# Side-chain changes in a nanobody against a phage head-tail connector protein

The target was a phage gp6-like head-tail connector protein, or possibly one domain of it. The site combined a helical surface with loops near the N-terminus and beyond the helix.

Target sequence: MPMPTLADLKTHLRIRHGHEDADLQMKLDAAIDNASQFINRPIPWTDEAGDPVDVPNSVRLGILIIAAELYSNREQSVVGTIYTSIPKAENMLHFYRVGLGI

Starting nanobody: QVQLVESGGGLVQAGGSLRLSCAASGSIDYIVTMGWYRQAPGKQRELVATIDSFGGTNYADSVKGRFTISRDNAKNTVYLQMNSLKPEDTAVYYCRHLIRNGTPLGSYWGQGTQVTVSS

In silico complex, binder last:
């Protein structure tokens, strides 16, 4: 699957207007960054030939869950609240984590 | 709107060294992976090395231990240090970046720089 888009996020949130598009895009970008840090790899990652690997459906969903949480919790700190408090997203992402050494 | 410019190619004797550079400019939000590829005459383009945004590197078996990829994120520039060069390293070397602008992913290539290793 390709990267999740603003349209995908808006569908996930059932938003049908354009008034918040800039804010929603910022939250989607932050969600991608957070998911990337959680799995300890770039999104998308690459194969042995250096080509991008299709983003797995669970990773796409994990990103959308994080972005939706950011949208719902507009008054909270983005960094401190999101990463540690979203078990549904972590469940979607955990299978694709790399470099789990201590 | 992304442009990649390679430099540092040339003629060198076997056993010698060269350092390639590739500077990226234009509309760049996030570079996912930077890489070097090469194509010898009559052969398919092959991966030489990549470095990702987390510093993870990947090398072709034929260059491991001799070539080192590195990046300068502030300059959007990737380097390839090529040591212990062999005649079989002779090729046109291309830089290629995977760039995410927003969510769309794009692959961008430089024009190539010739590396010639004489015996």

Numbering is sequential along each chain, not by an antibody scheme. All structures and binding outcomes here were computed, and none was measured.

At the start, the nanobody's V32 in CDR1 and D52 and F54 in CDR2 gathered around target P42. Its N58, R96 and framework Y37 hydrogen-bonded to the backbone of the target's E48–G50 loop, while CDR3 reached target L28, D33 and P52. Each candidate was built on, and compared with, the best design so far, the incumbent.

## 1. D52→N/T103→S

This candidate scored far below the starting design. Binder D52 had rested against target P42, and T103 in CDR3 against target L28. Removing a charge from one and a methyl group from the other left no reliable pose, and the effects could not be separated.

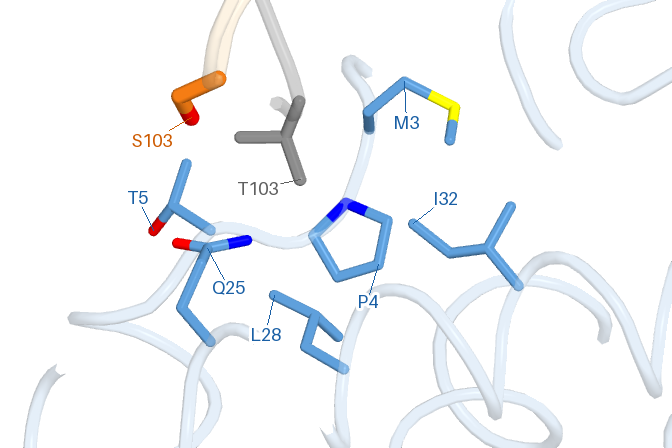
T103→S overlaid on the earlier pose near target P4 and L28, with the old side chain gray, the new one orange and target residues blue. Here and below, any dashes link polar atoms that lie close in one sampled model; the discussion ignores those that don't recur across predictions.

## 2. R100→Y

Tyrosine at this CDR3 position was predicted to bind worse. The arginine had formed a salt bridge with target D33 and a hydrogen bond to the backbone of I43. Tyrosine instead packed against target M3 and I32 and bonded to the P4 backbone, apparently a poor exchange for the charge pairing.

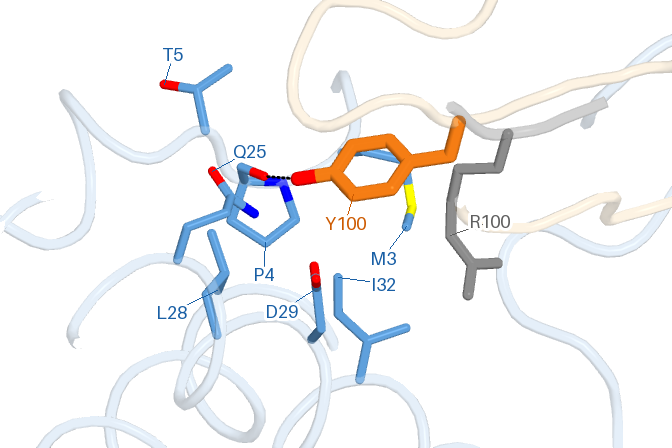
R100→Y with target M3, P4 and I32.

## 3. V32→A/R100→M

Together these changes scored far below the incumbent, and the complex could not be placed with confidence. Alanine offered less surface to target P42 and P44 than valine had, and methionine could not pair with target D33. Either loss may have mattered.

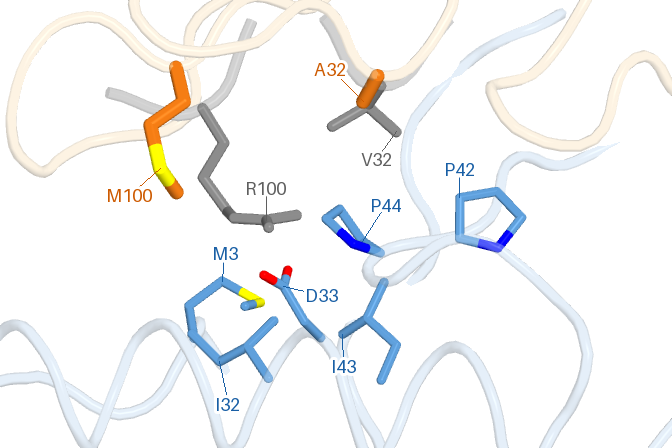
V32→A/R100→M on the earlier pose, with target D33, P42 and P44.

## 4. F54→Y

With one added hydroxyl, predicted binding became much worse. Binder F54 had lain against target S36, Q37, N40, R41 and P42. That niche may have been too snug for a larger, more polar ring, although no dependable pose emerged to show it.

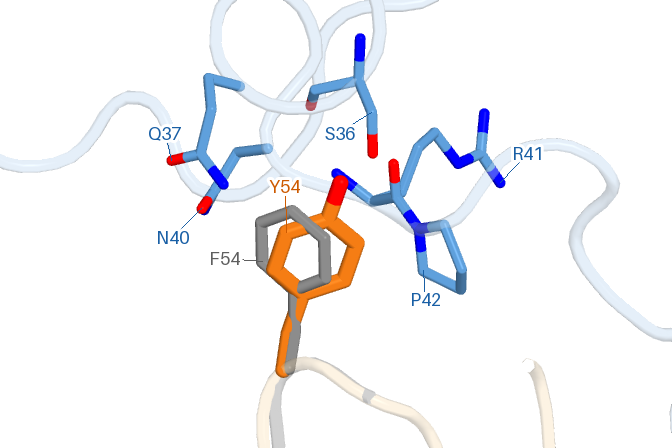
F54→Y on the earlier pose, with target S36, Q37 and N40–P42.

## 5. V32→K

The lysine candidate fell far below the incumbent and had no settled binding mode. Valine had packed against target P42 and P44, whose nonpolar rings probably offered little to a long, charged side chain.

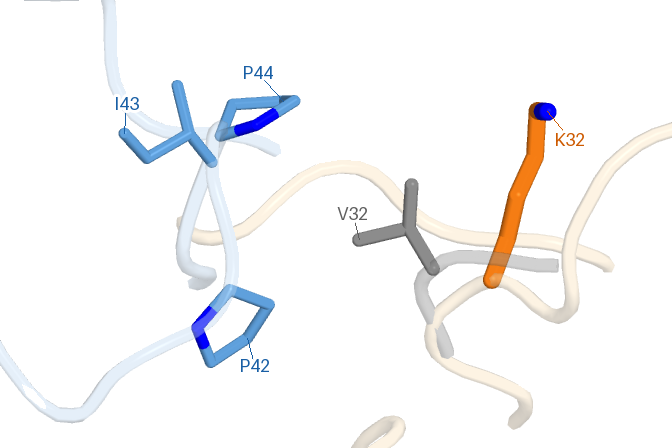
V32→K on the earlier pose, with target P42–P44.

## 6. D52→K

Reversing this CDR2 charge was predicted to make binding far worse, and the pose became uncertain. The aspartate had packed against target P42 without a salt bridge, so lysine broke no known ion pair with the target. Its length may have been the difficulty, but the contacts did not settle this.

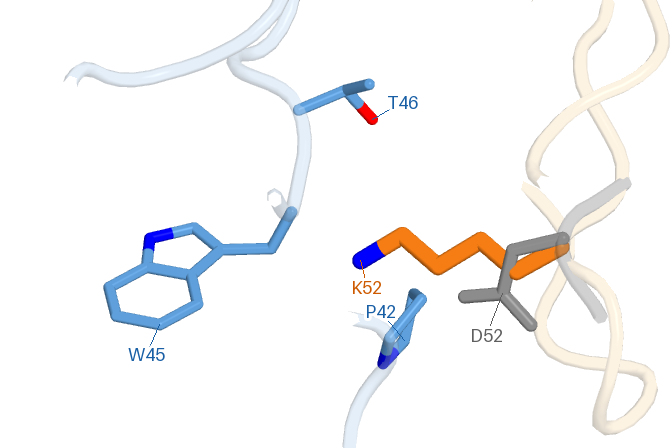
D52→K on the earlier pose, with target P42, W45 and T46.

## 7. F54→M/R96→K

This pair scored far lower, with no trustworthy pose. Methionine replaced the flat ring beside target P42 with a flexible chain. In CDR3, R96 had engaged target D51 and the backbone of G50; lysine kept the charge but lacked arginine's broad hydrogen-bonding head. Neither change was isolated.

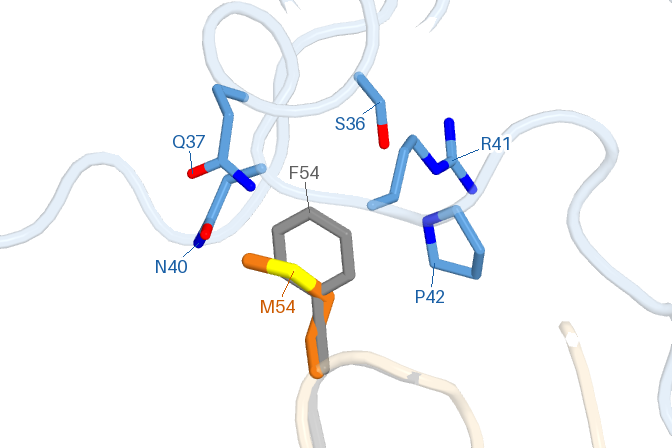
F54→M on the earlier pose, with target S36, Q37 and N40–P42.

## 8. S53→D/N58→D

Two new aspartates in CDR2 left the candidate far below the incumbent. Binder S53 had only grazed target P42, while N58 had bonded to the backbone of target E48. Added negative charge near that acidic loop may have been repulsive, though the pose was too uncertain to tell.

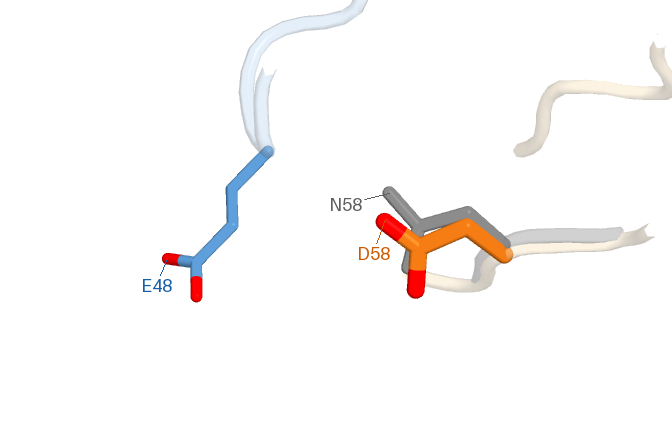
N58→D on the earlier pose, with target E48.

## 9. R96→I/G102→M

Predicted binding was much worse here, and no convincing complex formed. Isoleucine could reproduce neither of R96's polar links to target G50 and D51. Methionine added bulk where CDR3's G102 had just brushed target D29, but its own effect was unknown.

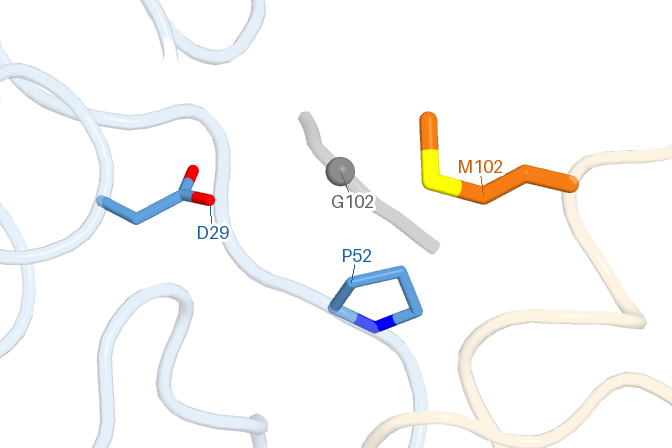
G102→M on the earlier pose, with target D29 and P52.

## 10. V32→W/F54→V

The candidate scored far below the incumbent, without a reliable pose. Both original side chains had touched target P42. Enlarging one and shrinking the other kept them hydrophobic, which suggested that shape mattered as well as nonpolar character.

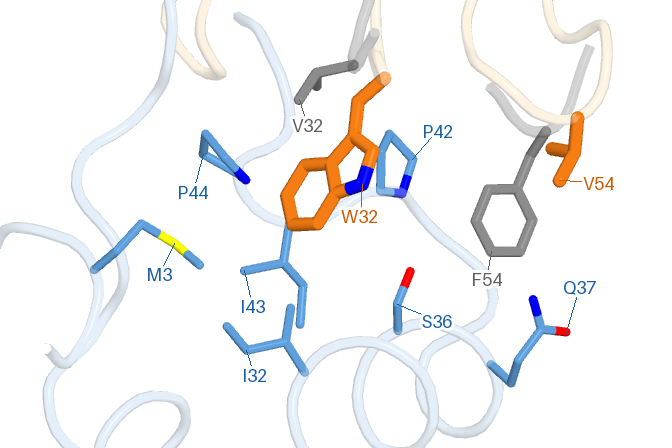
V32→W/F54→V on the earlier pose, with target S36, Q37, P42 and P44.

## 11. G102→H

Histidine was predicted to bind better, and this candidate became the incumbent. Where glycine had scarcely reached target D29, the imidazole packed against target Q25 and D29 and hydrogen-bonded to D29. A polar ring seemed well suited to this polar stretch of helix.

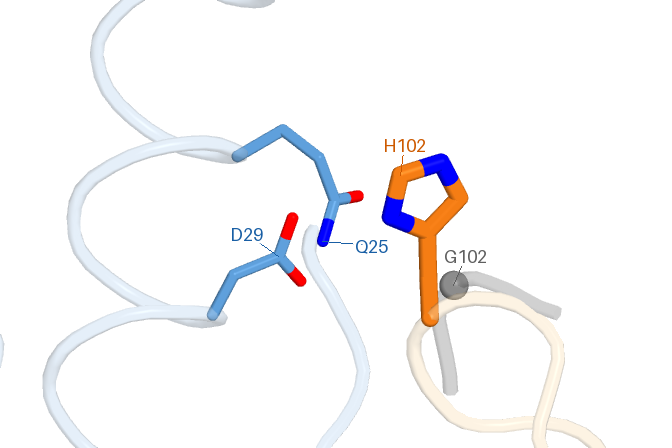
G102→H with target Q25 and D29.

## 12. T103→M

This change scored below the new incumbent, in which T103 lay against target M3 and P4. Methionine found no consistent partner, and binder H102 lost its packing against target D29. The longer side chain may have unsettled this part of CDR3.

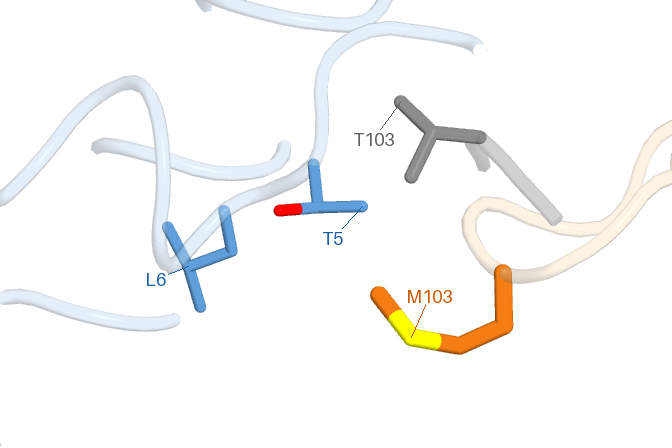
T103→M near target T5 and L6, with the old binder overlaid on the new pose.

## 13. D52→L/F54→S

These changes were predicted to bind far worse and left the pose unresolved. Both positions had packed against target P42. Serine gave up most of the phenylalanine's surface, a plausible cause, but leucine's share of the loss could not be judged.

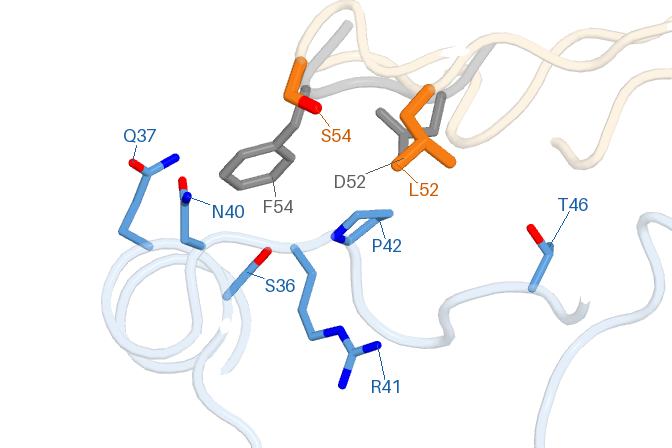
D52→L/F54→S on the earlier pose, with target S36, Q37 and P42.

## 14. R96→T/H102→W

The score dropped far below the incumbent's, with no credible pose. Threonine removed the salt bridge to target D51, while tryptophan put a much larger ring where histidine had met target Q25 and D29. Either could have been responsible.

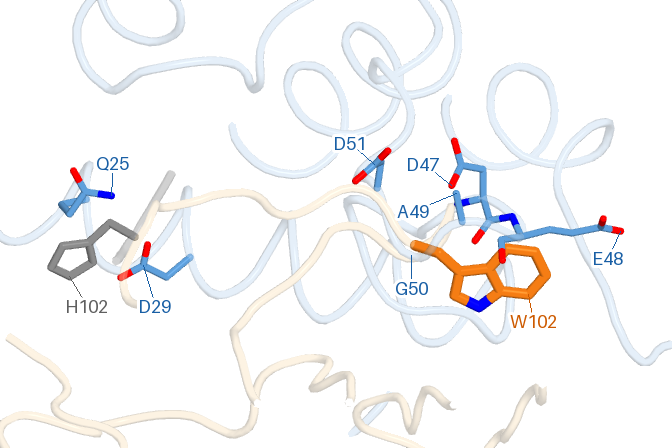
H102→W on the earlier pose, with target Q25, D29 and D47–D51.

## 15. N58→W/R100→F

The doubly aromatic candidate was predicted to bind much worse and could not be docked reliably. It replaced the binder's hydrogen-bonding partner for the backbone of target E48, as well as the arginine that had linked target D33 and I43. Aromatic bulk apparently did not make up for those polar contacts.

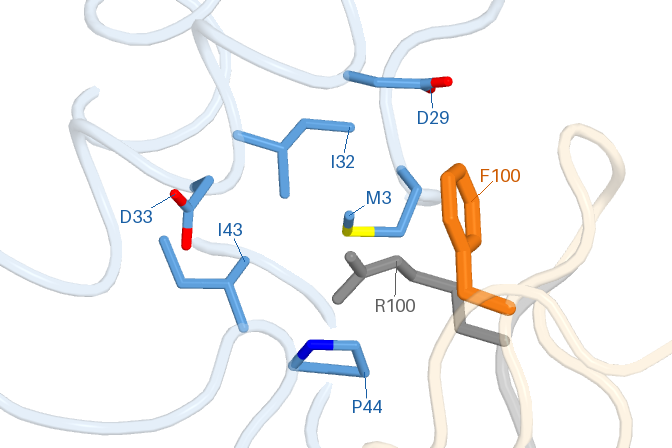
R100→F with target M3, I32, D33 and I43.

## 16. T103→S/L105→V

This pair scored above the incumbent and replaced it. Threonine had packed against target M3 and P4; serine hydrogen-bonded to the P4 backbone and packed against T5. Further along CDR3, valine kept leucine's contact with target P44 but lost P52. The new hydrogen bond may have helped, though neither change was tested alone. Serine's acceptance cast suspicion on D52→N in candidate 1, albeit in a different background.

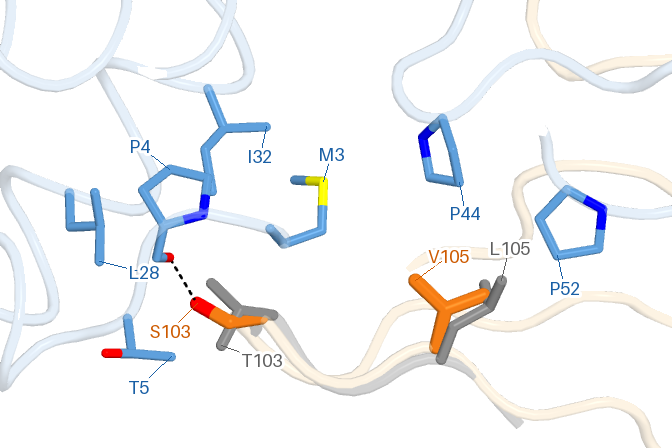
T103→S/L105→V with target P4, T5, P44 and P52.

## 17. F54→Y/H102→S

Predicted binding fell far below the incumbent's. Tyrosine kept the phenylalanine's packing and added hydrogen bonds to target S36 and the backbone of S36 and Q37. However, S102 made only glancing contact with target Q25 and D29, and binder S103 lost target T5. Since F54→Y had also fared badly alone, the lost histidine was not necessarily the whole explanation.

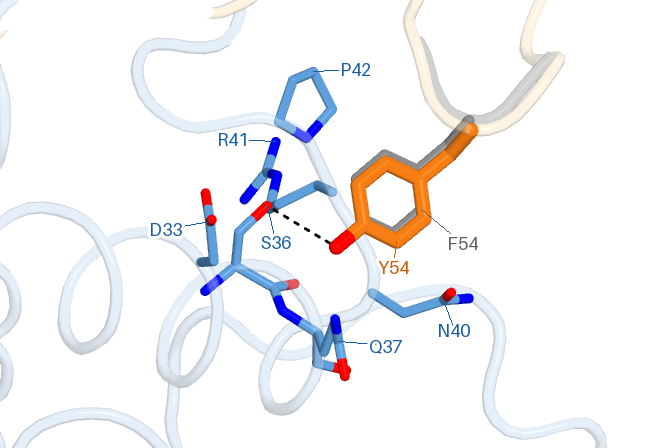
F54→Y with target S36, Q37 and N40–P42.

## 18. S53→F/N58→R

The candidate scored about level with the incumbent and was not kept. Phenylalanine traded serine's marginal contact with target P42 for one with Q37. Arginine exchanged the hydrogen bond to target E48's backbone for bonds to the T46 and D47 backbone, and packed against E48. Binder V105 also reached target P52, but the rearrangement brought no net gain.

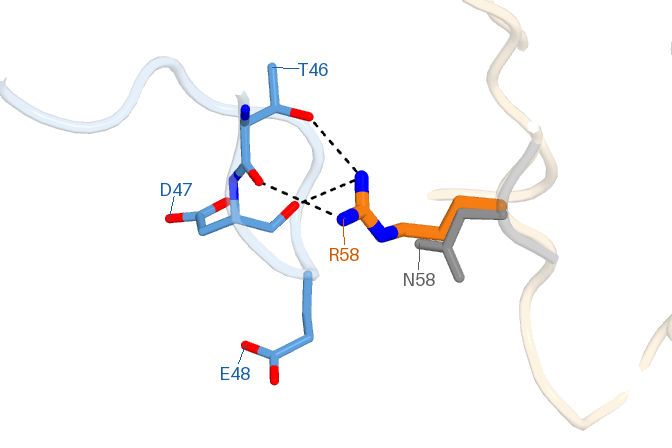
N58→R with target T46–E48.

## 19. V32→I/L98→I

The two isoleucines were predicted to bind better and were carried forward. Binder I32 still packed against target P42 and P44, and I98 in CDR3 against target P52, while binder V105 regained P52. A closer fit around the prolines was plausible, though the contacts did not show which change helped.

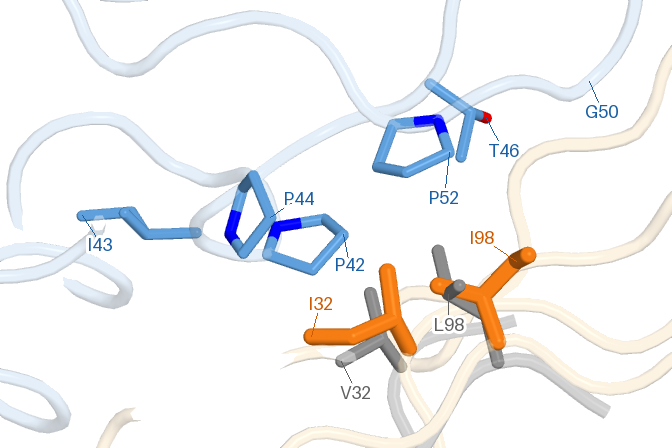
V32→I/L98→I with target P42, P44 and P52.

## The final design and the target's preferences

The best design carried V32→I/L98→I/G102→H/T103→S/L105→V. It scored far above the start, with a confidently predicted interface.

Final nanobody: QVQLVESGGGLVQAGGSLRLSCAASGSIDYIITMGWYRQAPGKQRELVATIDSFGGTNYADSVKGRFTISRDNAKNTVYLQMNSLKPEDTAVYYCRHIIRNHSPVGSYWGQGTQVTVSS

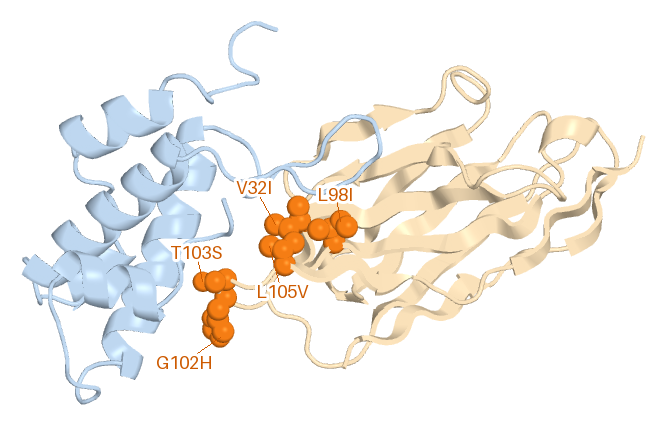
The final complex, with the target pale blue, the binder pale orange and the side chains that differ from the start as orange spheres.

The predictions favored medium-sized, branched hydrophobic side chains at binder positions 32, 98 and 105, covering target P42, P44 and P52. They favored phenylalanine at binder 54, against the target's S36–P42 stretch, and retaining D52 beside it.

Around that core, the favored designs kept binder R96 and R100 paired with target D51 and D33, although the evidence for R96 came only from double changes. Binder Y37 and N58 held the backbone of the target's acidic loop, and arginine at 58 was tolerated alongside F53. The predictions also favored histidine at binder 102, facing target Q25 and D29, and a small hydroxyl-bearing residue at 103, beside target P4.

The clearest changes to avoid in the binder were lysine at 32 or 52, tyrosine at 54 or 100, and methionine at 103, each predicted to weaken binding on its own.